A surface that mixes charged side chains, exposed strand backbone and small nonpolar patches poses a chemical problem: a binder must make up for the water it displaces from polar groups while fitting closely over the oily ones. The target here, a type II toxin-antitoxin system HicA family toxin, has such a surface. Every structure and outcome below comes from a computer prediction, with nothing measured in a lab.

Target: MVYANFDDREIMKALRSMRYQPVGREGSHVKPRYEHPESDEVRVVSVPPTDSDQISQDTYRSIADQCGADDFEAWCEWIDEHR

Starting minibinder: SKKKRKKLTKKHLKYGVKDFKDIIKNTKSKKVKKNSKIMLKLVKKVLKKPSKDIKLPSEEFRDSMYDEDGDKSIGSYAEFVADSAKDLIKEYNN

This is the structural model for those sequences.
């Protein structure tokens, strides 16, 4: 069973390496946006802030799904490598 | 293509203008308000001409944007915007 434990800064750093860009904020969530330069592909990921409470595993899986990851473990390894 | 990538980076960085104006309007922190005005000026400057002479904010400055009593996303957002501005400068000068 894969267990993710990343704060929002670490997630943002990894997403930036994949050309996600700042689009805005909605509530307390930062909304990195990826737009493919050649196709119509657009992805928006909603990243909650980390505070004294950890991000839930269901939230990590949701973030990974928004990134288009088919494999949560692979997503976790990718975040870990690029944080 | 590099031209399309630069254009997309610039398009996306423009949202920083709107977002820092919103932060300036709504924050209860004098420190965050002051530093967000600095970030707003920086983003506008990079968008006008992404010159490598533009001073990017230090890590200590970025850490000052973490407001434990307010909107905790502001620090992460400021970091993201500052690093995106750095990327745009690199793209235009390389």
């Amino acid at each position: 069973m894969v267990y993710a434990n990343f704060d929002d800064r670490e997630i943002m750093k990894a997403l930036r390496s994949m050309r996600y860009q700042p689009v805005g904020r909605e509530g307390s969530h930062v909304k990195p946006r990826y737009e493919h330069p050649e196709s119509d592909e657009v992805r928006v990921v909603s990243v909650p802030p980390t505070d004294s409470d950890q991000i839930s595993q269901d939230t990590y899986r949701s973030i990974a799904d928004q990134c288009g990851a088919d494999d949560f473990e692979a997503w976790c390894e990718w975040i870990d490598e690029h944080r | 293509s590099k031209k399309k990538r630069k254009k997309l980076t610039k398009k996306h960085l423009k949202y920083g203008v709107k977002d820092f104006k919103d932060i300036i309007k709504n924050t209860k922190s004098k420190k965050v308000k002051k530093n967000s005005k600095i970030m707003l000026k920086l983003v506008k400057k990079v968008l006008k001409k992404p010159s490598k002479d533009i001073k990017l904010p230090s890590e200590e400055f970025r850490d000052s944007m973490y407001d434990e009593d307010g909107d905790k996303s502001i620090g992460s957002y400021a970091e993201f915007v500052a690093d995106s501005a750095k990327d745009l400068i690199k793209e235009y000068n390389n």

The model finds no reliable placement for this 94-residue binder. Each mutant makes its swaps in the best design so far.

## Mutant 1

Q: What does H to Y at position 12, in helix 1, do?

A: The prediction is essentially unchanged, so the swap is dropped. Neither version docks reliably, leaving no contacts to compare.

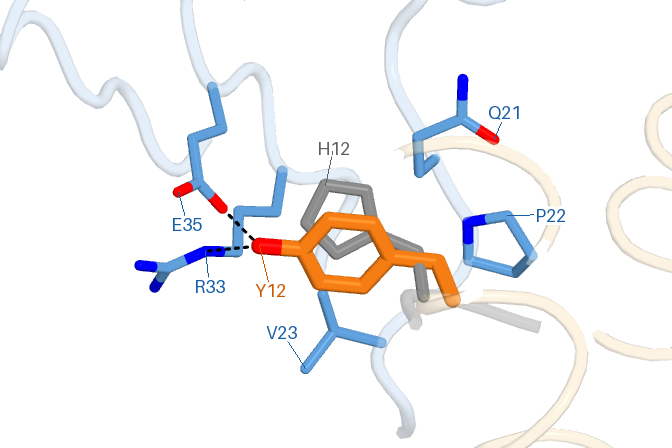
H to Y at position 12, with the old side chain gray, the new one orange, and target Q21, R33 and E35 blue. Throughout, dashed lines are the polar contacts of just the one model drawn; the text follows the consensus of the predictions, so the two can differ.

## Mutant 2

Q: What about L to N at position 8 (helix 1) with F to Q at position 80 (helix 4)?

A: The pair makes no real difference and is dropped. Two nonpolar side chains turn polar, but there is no defined interface before or after.

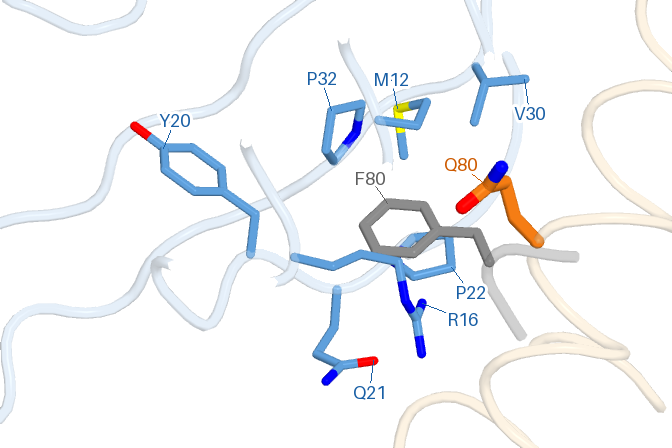
F to Q at position 80, with target M12, P22, V30 and P32.

## Mutant 3

Q: How does D to N at position 19, in helix 1, fare?

A: It comes out ahead in the prediction and is kept. The binder now docks, with its N19 hydrogen bonding to the backbone of target V23. An amide can donate a hydrogen bond where a carboxylate cannot, which may explain the gain.

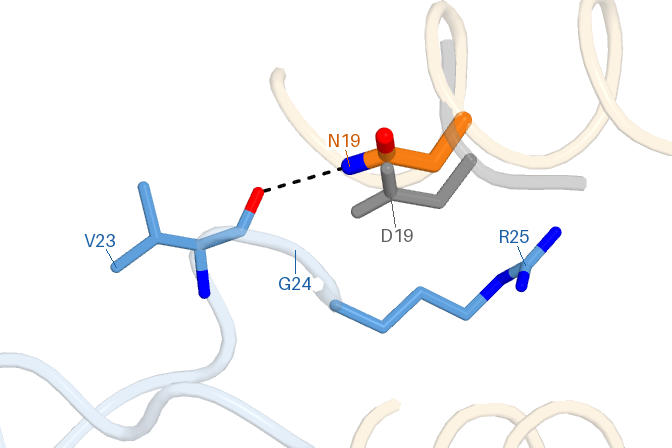
D to N at position 19, with target V23, G24 and R25.

## Mutant 4

Q: What follows from L to K at position 8 with H to Q at position 12?

A: The modelled interface deteriorates sharply. Binder L8 rests against target E35 and P37, while binder H12 touches target Q21 and hydrogen bonds to R33. The mutant loses its defined placement, and either swap could be responsible.

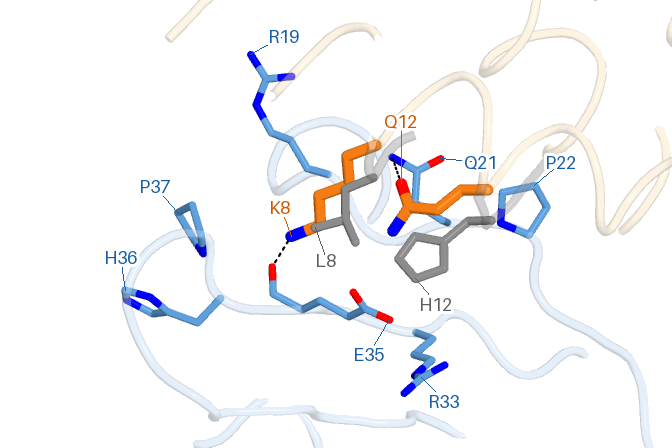
L to K at position 8 and H to Q at position 12, with target Q21, R33, E35 and P37.

## Mutant 5

Q: What does Y to V at position 15, in helix 1, do?

A: It is predicted to be very damaging. The tyrosine lies against target V23, and without it the docking becomes uncertain. Valine may be too short, and it also favors helices less.

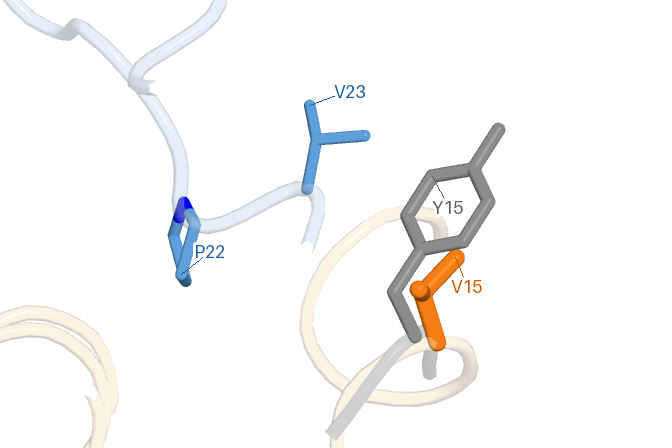
Y to V at position 15, with target P22 and V23.

## Mutant 6

Q: What about H to Y at position 12 with G to A at position 70, in a loop?

A: The modelled interface improves, and both swaps are kept. Tyrosine retains histidine's contacts with target Q21 and R33, extends over P22 and V23, and adds a hydrogen bond to E35. Binder T9 gains a hydrogen bond to target Q21.

Position 70 makes no lasting contact either way. Tyrosine, ineffective in mutant 1, plausibly helps once the binder docks, but alanine's share cannot be separated.

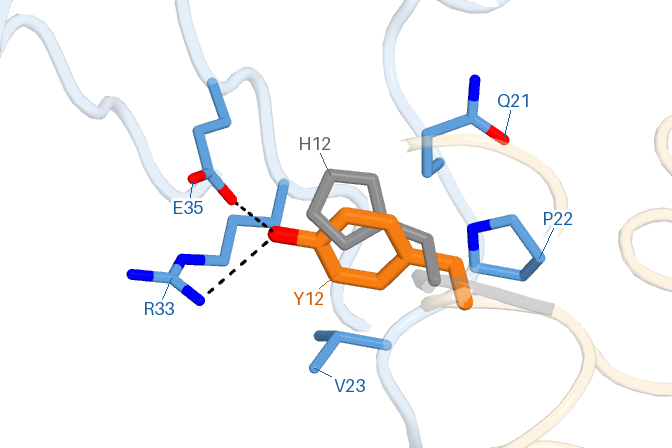
H to Y at position 12, with target Q21, P22, V23, R33 and E35.

## Mutant 7

Q: How do R to V at position 5 (helix 1) and R to K at position 62 (helix 3) fare?

A: They come out behind in the prediction. Valine removes a positive charge beside target R19 and reaches P37. Lysine, however, loses arginine's salt bridge to target D8 and only grazes R9. That loss may outweigh any relief from repulsion.

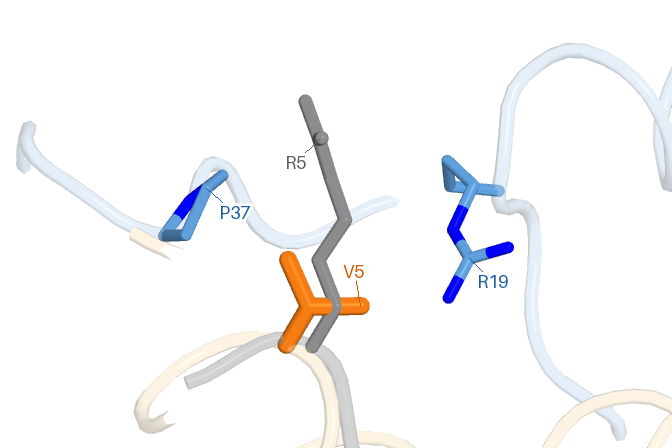
R to V at position 5, with target R19 and P37.

## Mutant 8

Q: What follows from S to E at position 73, in helix 4?

A: The mutant is much less likely to bind, by the model. Serine hydrogen bonds to target R25 and nestles against S28 and H29, whereas glutamate merely brushes S28, V30 and P49. Binder Y15 and N19 also lose target V23, suggesting that the longer, charged side chain shifts the whole binder.

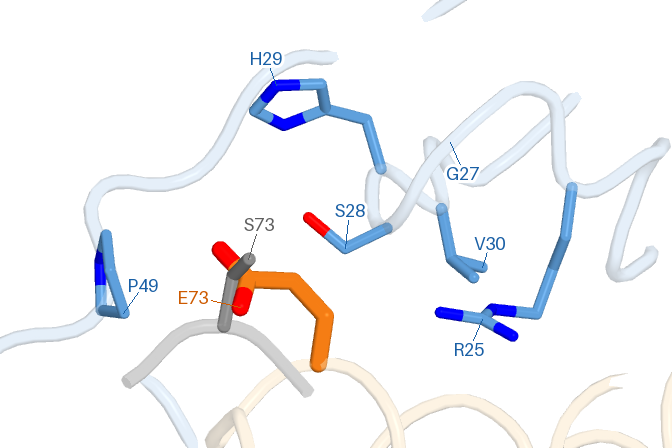
S to E at position 73, with target R25, S28, H29 and P49.

## Mutant 9

Q: What do Y to W at position 12 and S to W at position 73 do?

A: They are predicted to be highly damaging. Reliable docking disappears, along with tyrosine's hydrogen bonds to target R33 and E35 and serine's to R25. Tryptophan may be too bulky at either site.

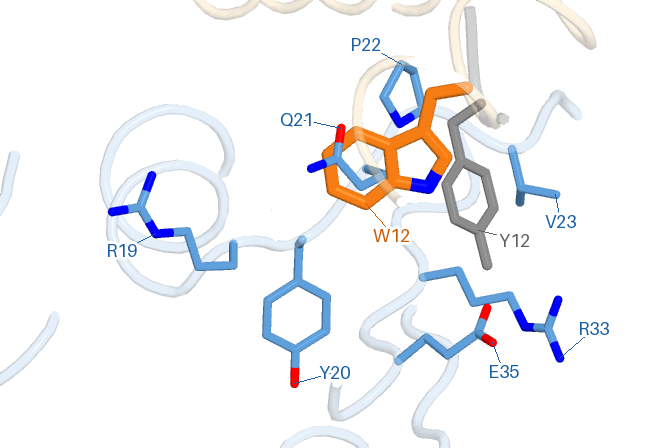
Y to W at position 12, overlaid on the earlier pose, with target Q21, R33 and E35.

## Mutant 10

Q: How does K to Y at position 86, in helix 4, fare?

A: It comes out far ahead in the prediction and becomes the best design so far. Lysine makes no lasting contact, and tyrosine only skims target R16.

Elsewhere, binder S1 and N19 gain hydrogen bonds to target E38 and the backbone of target P22, respectively, while binder K4, R5 and T9 lose contacts. The binder may settle differently, but the contacts do not explain so large a gain.

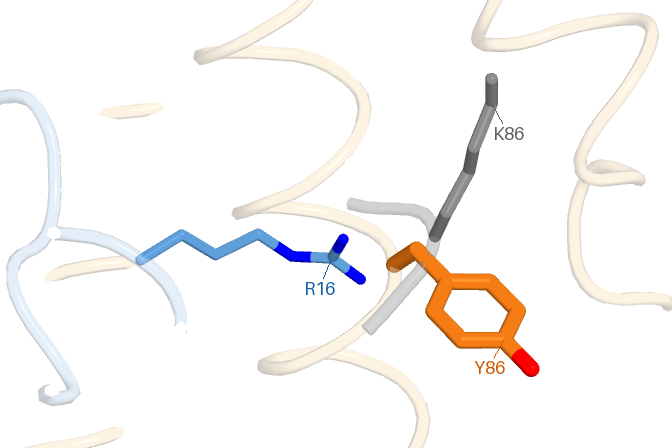
K to Y at position 86, with target R16.

## Mutant 11

Q: What about E to L at position 79 with D to E at position 83, both in helix 4?

A: The pair is predicted to be tolerated, but is not kept. Leucine trades a salt bridge with target R9 for packing against it, and glutamate preserves the bridge to target R16. Arginine offers a hydrocarbon stem as well as a charge, which may even out the trade.

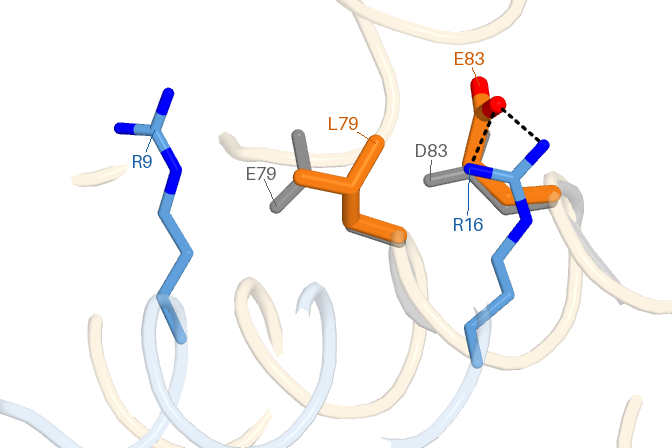
E to L at position 79 and D to E at position 83, with target R9 and R16.

## Mutant 12

Q: What follows from Y to S at position 77 with S to E at position 84, both in helix 4?

A: The modelled interface deteriorates greatly. Tyrosine covers target G24, R25 and V30, while its replacement reaches only V30, hydrogen bonding to the backbone. Position 84 still touches target P22 and gains salt bridges to R16 and R19, yet binder L8 loses target E35 and P37. Lost ring packing or crowding by glutamate could each be the cause.

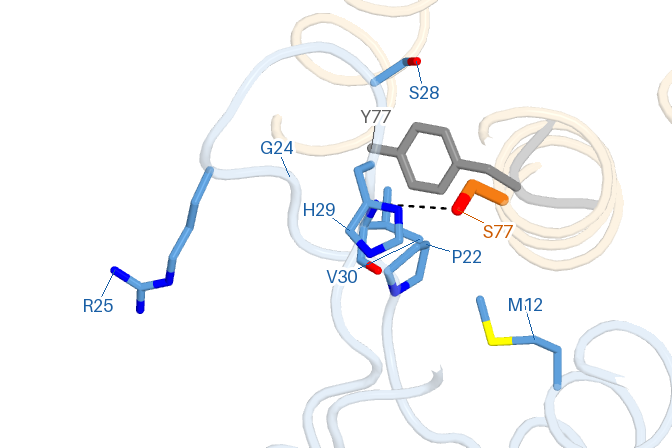
Y to S at position 77, with target G24, R25 and V30.

## Mutant 13

Q: What does D to W at position 83 do?

A: The prediction stays level, and the swap is dropped. Tryptophan gives up the salt bridge to target R16 but still lies against it. Aromatic rings pair well with arginine, which may compensate.

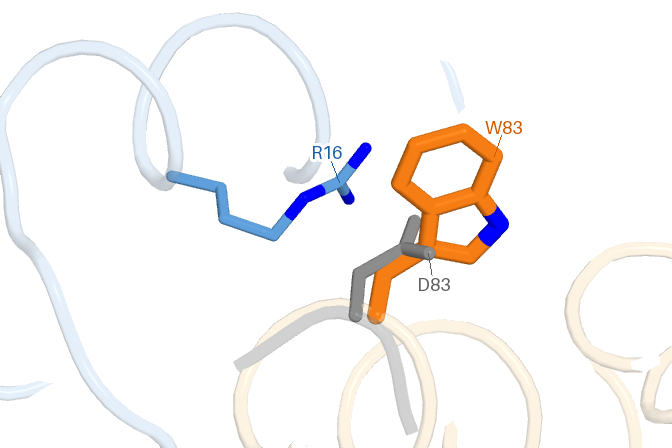
D to W at position 83, with target R16.

## Mutant 14

Q: How does K to T at position 11, in helix 1, fare?

A: It is predicted to be neutral and is not kept. Lysine forms a salt bridge with target E35 but sits near the positive R33. Threonine engages neither, so the lost attraction and repulsion may cancel.

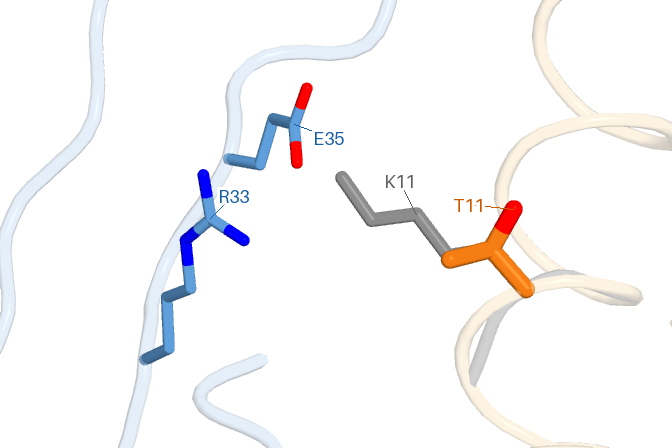
K to T at position 11, with target R33 and E35.

## Mutant 15

Q: What about L to V at position 88, in helix 4?

A: The mutant is about as likely to bind, by the model, so leucine stays. Leucine leans on target Q21, which the shorter valine scarcely reaches. That contact seems dispensable.

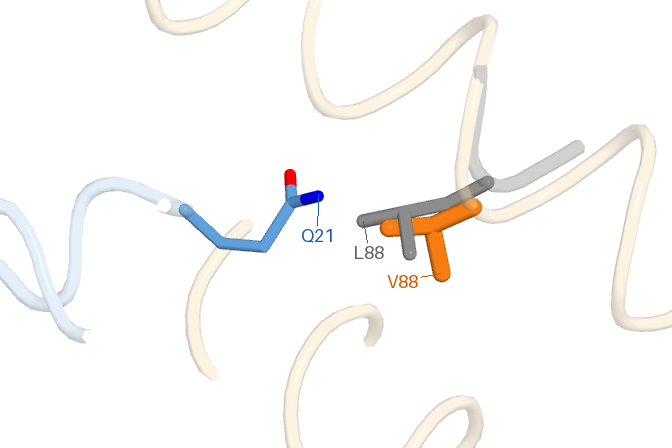
L to V at position 88, with target Q21.

## Mutant 16

Q: What follows from F to W at position 80?

A: It comes out behind in the prediction. Phenylalanine sits in a largely nonpolar patch formed by target M12, R16, Q21, P22, V30 and P32. Tryptophan keeps all but R16, and its larger ring probably fits less well.

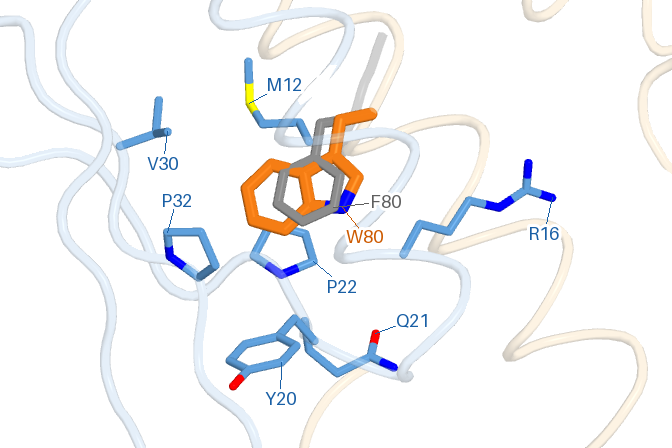
F to W at position 80, with target M12, R16, P22, V30 and P32.

## Mutant 17

Q: What does I to S at position 74, in helix 4, do?

A: The modelled interface holds steady, and the swap is dropped. Both side chains only graze target R25, so nonpolar bulk appears unnecessary here.

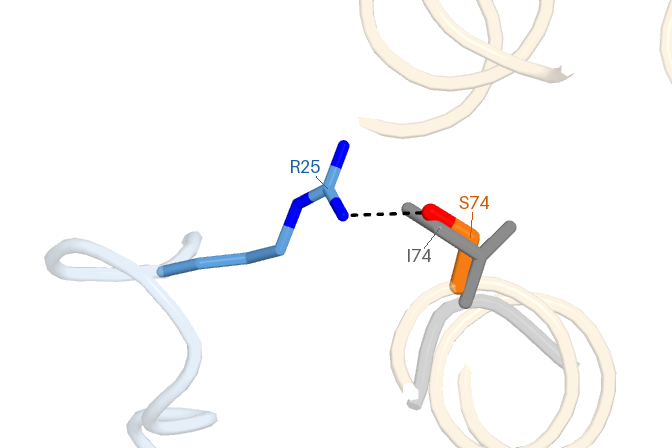
I to S at position 74, with target R25.

## Mutant 18

Q: How does Y to F at position 77 fare?

A: It is predicted to be severely damaging. The ring still covers target G24, R25 and V30 and adds P22. However, binder N19 loses its hydrogen bond to target P22, and binder D22 its salt bridge to target R25. The hydroxyl may help position the binder, though it shows no hydrogen bond to the target that would explain how.

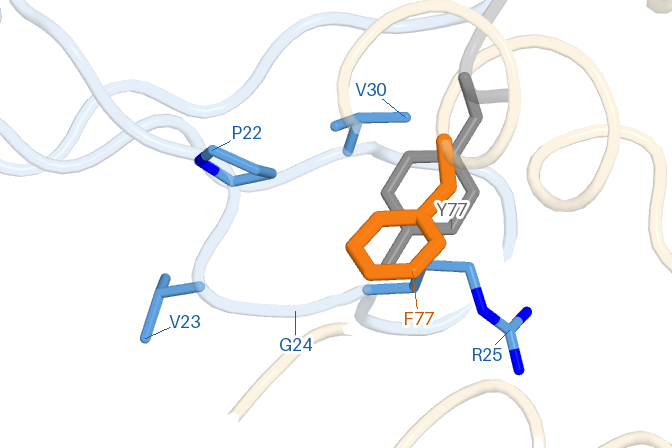
Y to F at position 77, with target P22, G24, R25 and V30.

## The resulting design

The best design overall is mutant 10: SKKKRKKLTKKYLKYGVKNFKDIIKNTKSKKVKKNSKIMLKLVKKVLKKPSKDIKLPSEEFRDSMYDEDADKSIGSYAEFVADSAYDLIKEYNN

It carries H to Y at position 12, D to N at position 19, G to A at position 70 and K to Y at position 86. It comes out far ahead of the start, with a confidently predicted interface.

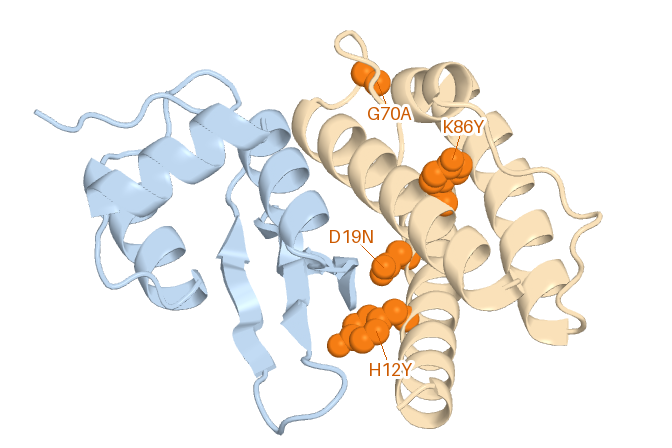
The final complex, with the target pale blue, the binder pale orange and the changed side chains as orange spheres.

## What this target wants

The predictions favor an interface carried by binder helices 1 and 4. In helix 1, they favor asparagine at position 19 to meet the target's strand backbone, tyrosine at 15 over target V23, and probably tyrosine at 12 and leucine at 8 beside target E35. In helix 4, they favor phenylalanine at 80 for the nonpolar patch, tyrosine with its hydroxyl at 77, a small serine at 73 and, for unclear reasons, tyrosine at 86.

Acidic binder side chains complement the target's arginines, although positions 79 and 83 also accept suitable nonpolar packing, and 11, 74 and 88 tolerate smaller residues. By the model, the changes to avoid are enlarging positions 73 or 80, trimming the tyrosines at 15 or 77, and relying on new salt bridges to make up for a disturbed fit.